Side-chain changes in a nanobody against a bacterial methyltransferase-like protein

The target is a bacterial methylated-DNA-protein-cysteine methyltransferase-like protein: MGFFEEVYEAVKNIPKGKVSTYGQIAKLIGRPRSAKVVGWALHSNPYFGVVPCHRVVNRKGELSGGFAFGGSEIQKKMLEQEGIAFDNMGTINLEKYLWKF

The binder, a nanobody, starts as: QVQLVESGGGLVQAGDSLRVSCAGSGFTFSDALLGWFRQAPGKEREFVASIDDEGIIFYADSVRGRFTISRDNAESMMYLQMNSLKPEDTAVYYCAALELRRRGGELYFEDEYWGQGTQVTVSS

Co-folded model of the target and the binder:
């Protein structure tokens, strides 16, 4: 299984209503220093709609400005439809929403 | 206009070495996450190797120990040294770049660029 496929398999497991971080995904797949390449894999995700790349955010709970599938406004809308609340700075409270697997 | 141009592909025999190169222009090369991908006939394009803006390198398991990625930011070049080549390494090799942006200490992904590819053929 290639590295990008390892990322996609890990990301599929993030439950609706929860988020993960690029670093958490990197750690989960056993490559803890690969957060940037995890980001690349999700940016290039060929399985949009099946692999929930919108559920991956940075370590501060902020959305990607370069979310490839319609920008951060679309990512935010998708997460809000899943019950995730944003603060007035546009940030997700990771204490509440971070996936604890 | 952004360009990524691969060169150095060719026909070699199993066990040989080959070096492919990628020349980048039209973007800030030193700020990019760079990578090599390959596509064999009838297969999906797959990740081969990456080198980030800080020099952190990752390889696909199938090439680890045989391939070496490097970058020269001063010349806007990326390289892939391929040793101990096998017939299963036969593919079109693509250079790719993902622009990175830092704001407030956080990393953002911008535009992604691709070259047209260079053919590497490894005969038994």
């Amino acid at each position: 299984m290639g590295f990008f496929e390892e990322v996609y398999e890990a990301v599929k497991n993030i439950p609706k209503g929860k988020v993960s971080t690029y670093g958490q995904i990197a750690k989960l797949i056993g490559r803890p220093r690969s957060a940037k390449v995890v980001g690349w894999a999700l940016h290039s995700n060929p399985y949009f709609g099946v692999v929930p790349c919108h559920r991956v955010v940075n370590r501060k709970g902020e959305l990607s400005g370069g979310f490839a599938f319609g920008g951060s406004e679309i990512q935010k809308k998708m997460l809000e439809q899943e019950g995730i609340a944003f603060d007035n700075m546009g940030t997700i409270n990771l204490e509440k929403y971070l996936w604890k697997f | 206009q952004v360009q990524l141009v691969e060169s150095g592909g060719g026909l070699v025999q199993a066990g040989d070495s080959l070096r492919v190169s990628c020349a980048g222009s039209g973007f800030t090369f030193s700020d990019a996450l760079l990578g090599w991908f390959r596509q064999a006939p009838g297969k999906e394009r797959e990740f081969v190797a990456s080198i980030d803006d800080e020099g952190i390198i990752f390889y696909a398991d199938s090439v680890r120990g045989r391939f070496t990625i490097s970058r020269d930011n001063a010349e806007s070049m990326m390289y892939l040294q391929m040793n101990s080549l096998k017939p299963e390494d036969t593919a079109v090799y693509y250079c790719a770049a993902l622009e990175l942006r830092r704001r407030g200490g956080e990393l953002y992904f911008e535009d992604e660029y691709w070259g047209q590819g260079t053919q590497v053929t490894v005969s038994s």

The site centres on a target helix carrying Lys36, Val37, Gly39, Trp40 and His43. Around it lie the target's hydrophobic Phe3 and Phe4, a basic loop with Arg31 and Arg33, and a loop from Asn58 to Gly66 that meets the binder's CDR3.

All structures and changes in binding described here are predictions, not measurements. Each chain is numbered sequentially, without an antibody scheme. Changed residues belong to the binder, and the partners they touch belong to the target.

1. In Ile56→Tyr/Leu98→Phe/Leu100→Thr, the original Ile56 grazes Arg33, Leu98 rests on Trp40 and His43, and Leu100 has no stable partner. The mutant ranks better than the start and becomes the running best. Tyr56 lies against Arg33, Phe98 keeps both partners, and Thr100 brushes Lys36. Rings plausibly suit the flat arginine, tryptophan and histidine groups, though no single change can be credited.

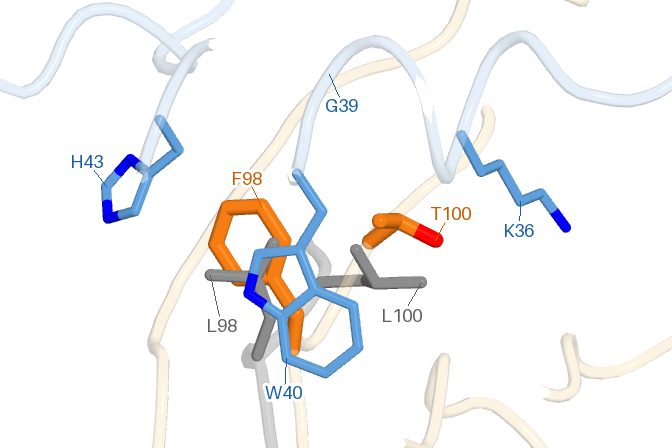
Leu98→Phe/Leu100→Thr, with old side chains gray, new ones orange, and target Lys36, Gly39, Trp40 and His43 blue. Only one of the repeated predictions is pictured each time, with dashes for its possible hydrogen bonds; the discussion ignores those that don't recur across predictions.

2. Glu106→Tyr replaces a CDR3 acid that lies along Arg59 and Lys60, forming a salt bridge with Arg59 and a hydrogen bond to its backbone. The result is a predicted gain, and the change is kept. Tyr106 covers both residues without those bonds, while the backbone of binder Leu107 gains a hydrogen bond to Asn58. A ring against these long basic side chains may be worth more than an exposed ion pair.

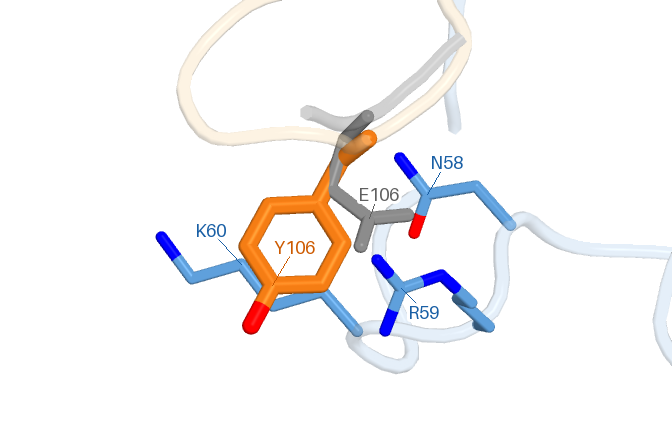
Glu106→Tyr beside target Asn58, Arg59 and Lys60.

3. Asp52→Ile/Tyr106→Phe/Glu112→Val alters, respectively, a light touch on Lys36, the packing against Arg59 and Lys60, and a hydrogen bond to Trp40. It ranks far worse and is dropped. Ile52 meets Val37, Phe106 keeps its partners, and Val112 meets His43, but binder Asp53 loses its salt bridge to Lys36. The new hydrophobic contacts may not repay the polar ones lost.

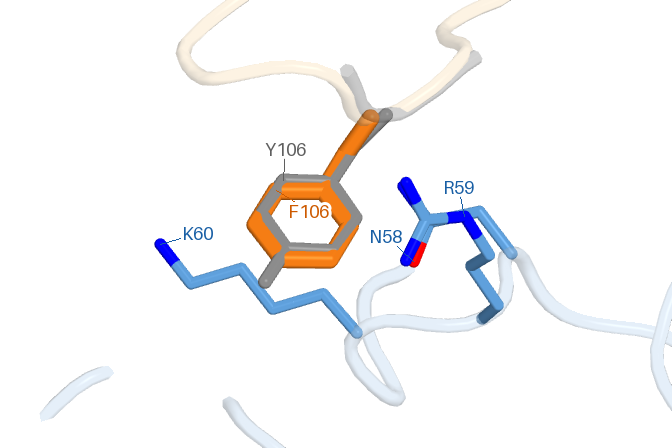
Tyr106→Phe beside target Asn58, Arg59 and Lys60.

4. Leu33→Tyr/Tyr106→Arg/Leu107→Asn replaces the same tyrosine and two leucines: Leu33 in CDR1 covers Lys36, Val37 and Trp40, and Leu107 touches Tyr22, Ala35 and Lys36. The predicted loss is large, and the running best stands. No reliable binding geometry emerges, so crowding at 33 and lost hydrophobic packing at 107 are only conjectures.

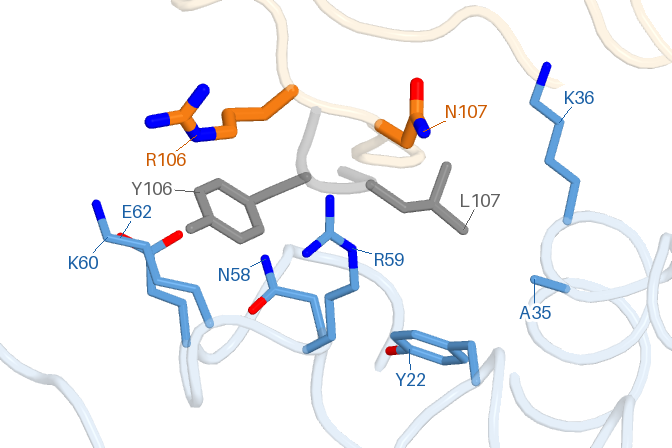
Tyr106→Arg/Leu107→Asn laid onto the earlier design's pose, with target Tyr22, Lys36, Arg59 and Lys60.

5. Phe98→Leu/Leu107→Val/Phe109→Tyr removes the ring on Trp40 and His43, shortens the leucine on Tyr22, Ala35 and Lys36, and adds a hydroxyl to a ring touching Tyr22, Lys36, Gly39 and Gly66. It is expected to reduce affinity sharply and is discarded. Leu98 keeps its partners, Val107 loses steady contact, and Tyr109 rests on Gly39 while hydrogen-bonding to the Lys36 backbone. Looser CDR3 packing is a likely cause.

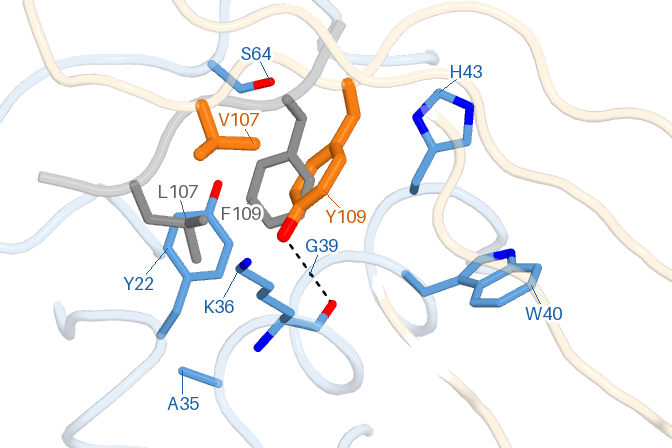
Leu107→Val/Phe109→Tyr near target Tyr22, Ala35, Lys36 and Gly39.

6. Before Gly35→Val/Phe98→Gln/Tyr108→Glu, Gly35 skims Trp40, Phe98 covers Trp40 and His43, and Tyr108 lies on Glu62 and Ser64, hydrogen-bonding to the former. The predicted effect is strongly negative, and nothing is kept. The mutant cannot be placed with confidence. Crowding near Trp40, loss of the rings or repulsion from Glu62 could each contribute.

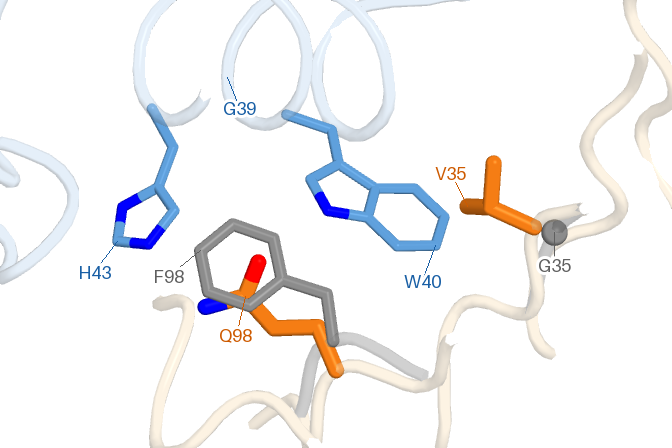
Gly35→Val/Phe98→Gln laid onto the earlier design's pose, with target Gly39, Trp40 and His43.

7. Leu33→Met/Tyr59→Phe/Tyr108→Val changes the leucine on the central helix, a CDR2 tyrosine grazing Phe3, and the ring on Glu62 and Ser64. A large predicted loss rules it out. Met33 retains its partners, Phe59 has no lasting contact, and Val108 only brushes Asn58. Binder Phe109 also loses its backbone bond to Ser64, suggesting that this stretch of CDR3 is less well seated.

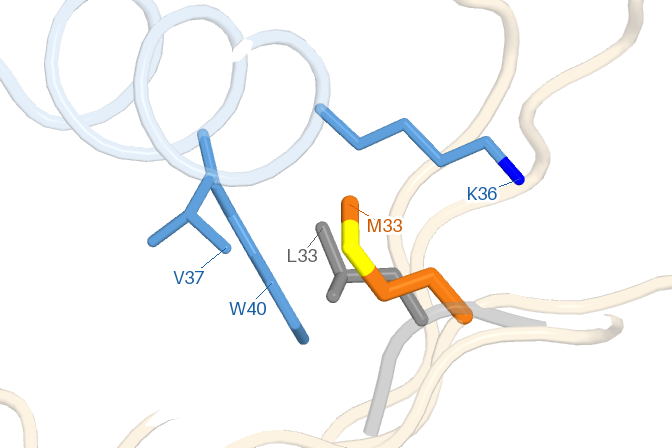
Leu33→Met against target Lys36, Val37 and Trp40.

8. In Leu34→Trp/Ala96→Trp/Thr100→Glu, the original Ala96 sits against Trp40, while Leu34 and Thr100 just reach Trp40 and Lys36, respectively. The mutant is expected to hurt binding greatly and is set aside. There is no dependable model of its complex, but tryptophan may not fit where a methyl group already meets the target.

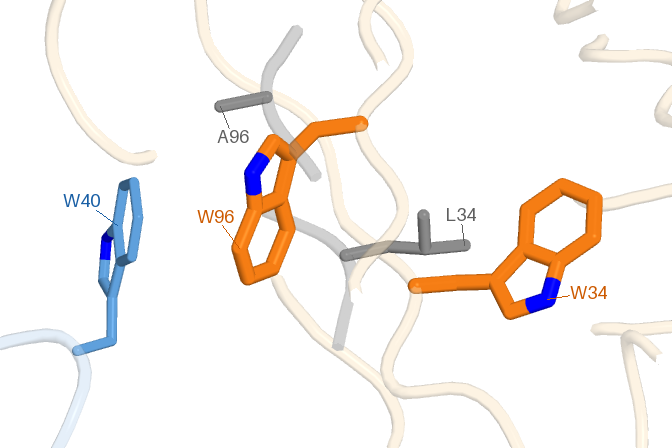
Leu34→Trp/Ala96→Trp with target Trp40.

9. Tyr108→Phe removes just the hydroxyl from the residue hydrogen-bonded to Glu62. This ranks worse, so tyrosine stays. Phe108 lies against Glu62, Leu63 and Ser64 without that bond, and the backbone bonds of binder Phe109 rearrange. The hydroxyl therefore appears useful, perhaps in aligning the two loops.

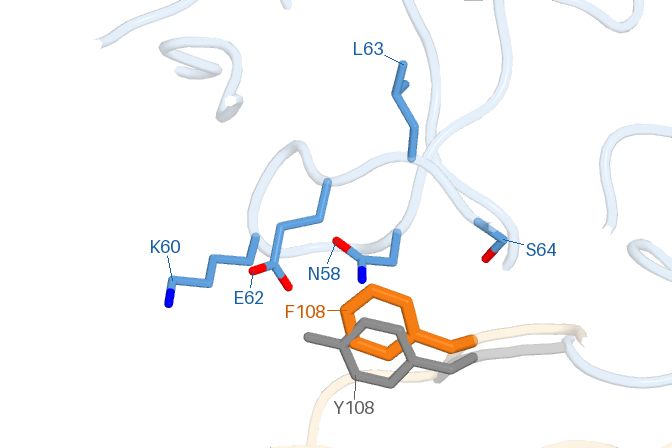
Tyr108→Phe near target Glu62, Leu63 and Ser64.

10. Leu33→Ile moves the branch point of the side chain on Lys36, Val37 and Trp40. Predicted binding is about the same, and leucine is retained. Ile33 holds Lys36 and Trp40 but not Val37, so that particular contact seems dispensable.

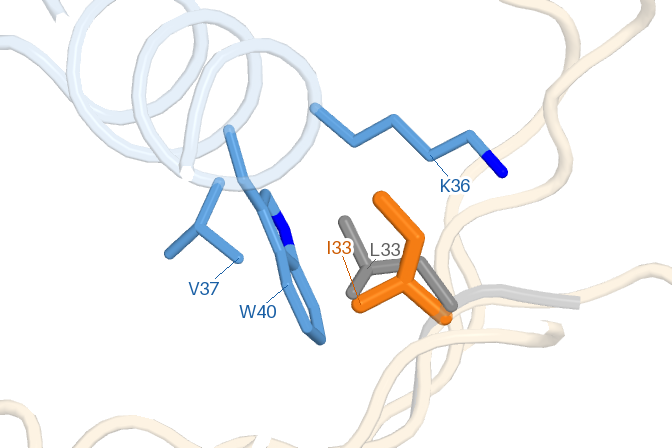
Leu33→Ile with target Lys36, Val37 and Trp40.

11. Leu34→Ser/Tyr106→Arg/Tyr108→Asp replaces a leucine skimming Trp40 and the tyrosines covering Arg59, Lys60, Glu62 and Ser64. It ranks far worse and is not carried forward. Ser34 still skims Trp40, Arg106 shifts to Glu62 and the Leu63 backbone, and Asp108 bonds to the Gly65 backbone. Binder Leu107 leaves Tyr22 and Ala35, suggesting that exchanging rings for charges displaces CDR3.

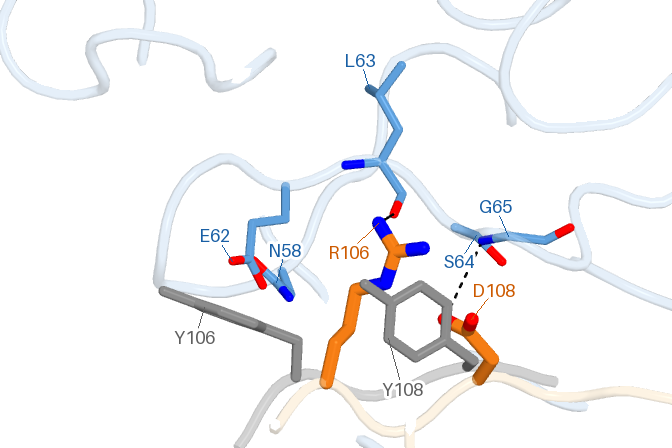
Tyr106→Arg/Tyr108→Asp, the old binder laid onto the new pose, with target Glu62, Leu63, Ser64 and Gly65.

12. Before Phe58→Asp/Glu110→Arg/Glu112→Asp, Phe58 in CDR2 touches Phe3, Arg31, Ser34 and Val37, Glu110 has no regular partner, and Glu112 hydrogen-bonds to Trp40. The mutant is expected to enhance affinity and becomes the running best. Asp58 keeps Phe3, forms a salt bridge with Arg31 and hydrogen-bonds to Ser34. Asp112 keeps its bond and adds packing against Trp40 and His43, while Arg110 makes only glancing contacts. Charge pairing with the basic loop and a closer fit to the helix may both contribute.

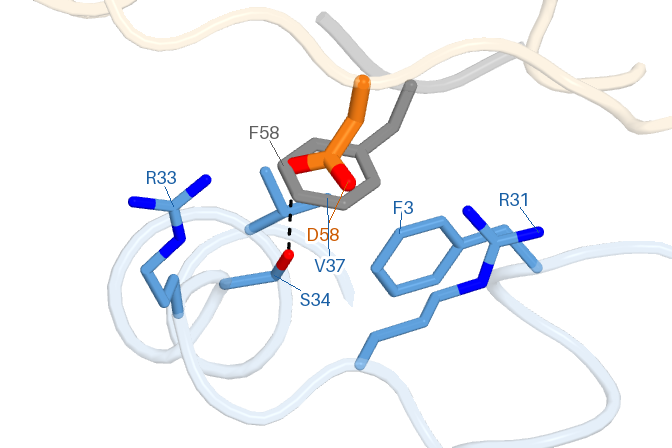
Phe58→Asp among target Phe3, Arg31, Ser34 and Val37.

13. Ser50→Phe/Tyr59→Val/Phe109→Leu changes a serine grazing Val37, a tyrosine whose backbone now bonds to Arg31, and the ring on Tyr22, Lys36, Gly39 and Ser64. The predicted effect is strongly negative, leaving the running best in place. Phe50 reaches Phe3, Phe4 and Val37, but Val59 disengages, and both Leu109 and binder Asp52 lose Lys36. Added bulk may disturb neighbouring contacts, and leucine may underfill the ring's space.

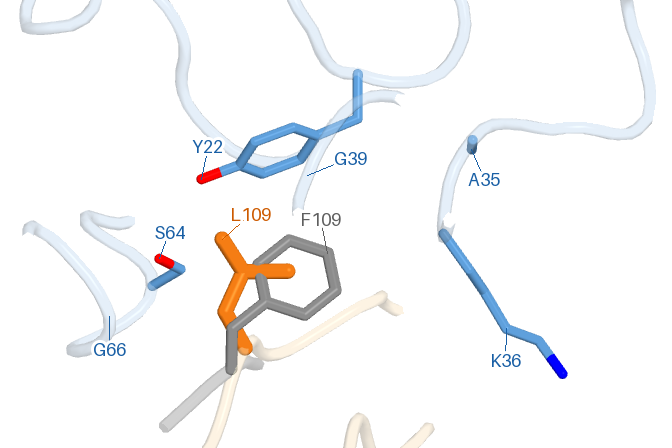
Phe109→Leu near target Tyr22, Lys36, Gly39 and Ser64.

14. Leu33→Met/Asp53→Trp/Tyr56→Gln alters the leucine on the central helix, an acid paired with Lys36, and the ring on Arg33. It brings a large predicted loss and is dropped. Met33 preserves its contacts, Trp53 lies on Lys36 with no charge to offer, and Gln56 bonds to the Arg33 backbone. The missing salt bridge and ring packing are the likelier causes.

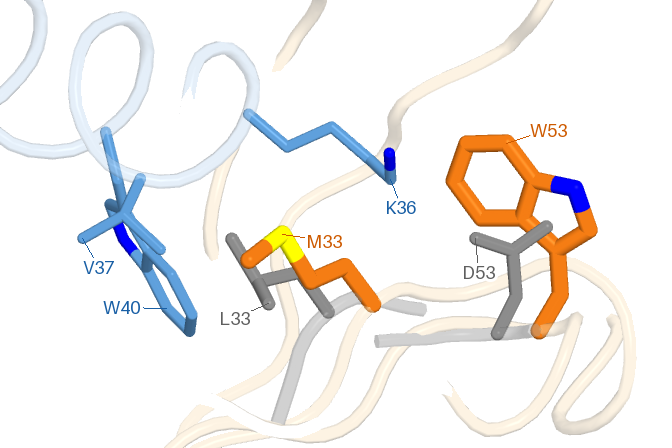
Leu33→Met/Asp53→Trp with target Lys36, Val37 and Trp40.

15. Asp58→Glu/Tyr59→Phe/Tyr106→Phe lengthens the acid paired with Arg31 and takes the hydroxyls from the tyrosines at Arg31 and at Arg59 and Lys60. The predicted effect is roughly neutral, and the running best is unchanged. Glu58 keeps the salt bridge and the Ser34 bond, Phe59 loses steady contact, and Phe106 packs as before. Charge at 58 and a ring at 106 seem to matter more than exact identity.

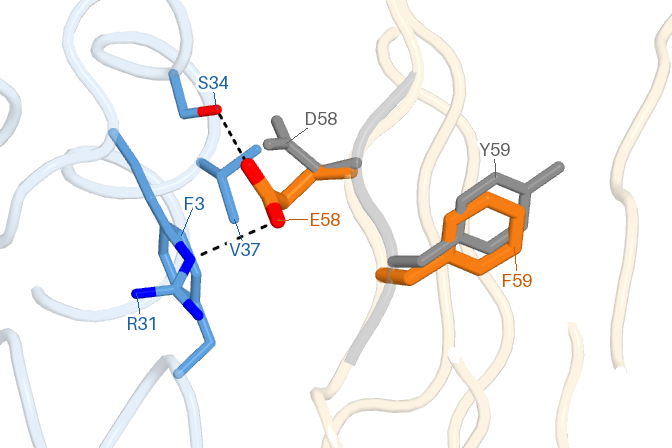
Asp58→Glu/Tyr59→Phe near target Phe3, Arg31, Ser34 and Val37.

16. In Tyr59→Leu/Phe98→Val/Gly105→Asp, the original Phe98 spans Gly39, Trp40 and His43, while the backbones of Tyr59 and Gly105 bond to Arg31 and Arg59, respectively. The mutant ranks far worse and is discarded. Leu59 keeps its bond, Val98 reaches only Trp40, and Asp105 pairs with Lys60 as binder Tyr106 leaves Arg59 and Lys60. The new salt bridge probably cannot offset the disrupted packing.

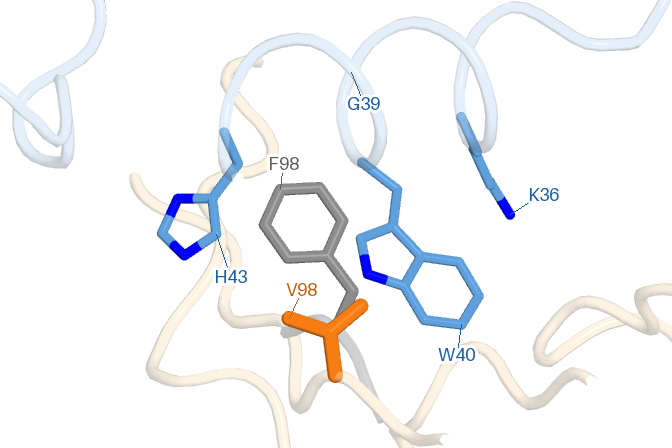
Phe98→Val with target Gly39, Trp40 and His43.

The best design overall is mutant 12, which also carries the changes of mutants 1 and 2. It ranks far better than the start, and its interface is confidently predicted.

Its sequence is: QVQLVESGGGLVQAGDSLRVSCAGSGFTFSDALLGWFRQAPGKEREFVASIDDEGYIDYADSVRGRFTISRDNAESMMYLQMNSLKPEDTAVYYCAAFETRRRGGYLYFRDDYWGQGTQVTVSS

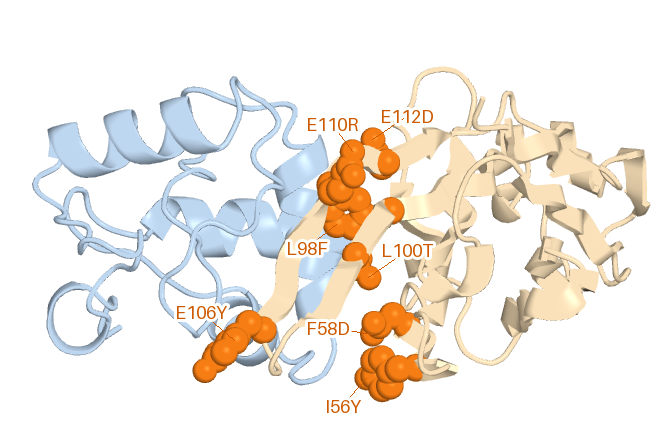
The final complex, target pale blue and binder pale orange, with side chains that differ from the start as orange spheres.

The predictions favor a close hydrophobic fit to the target's central helix, with binder Leu33 (or Ile), a small Ala96, Phe98, Leu107 and Phe109. Binder framework residues Phe37 and Phe47, never varied, extend this surface to target Phe3 and Phe4. Along the target's Asn58 to Gly66 loop, they favor a ring at binder position 106 and tyrosine at 108, the two preferences shown by single changes. Evidence from combined changes points to binder acids at 52 and 53 facing Lys36, an acid at 58 facing Arg31, Tyr56 on Arg33, and Asp112 at Trp40. The predictions disfavor combinations that add bulk near target Trp40 or Val37, remove the acids near target Lys36, or give the CDR3 packing positions smaller or charged side chains, even when new contacts appear.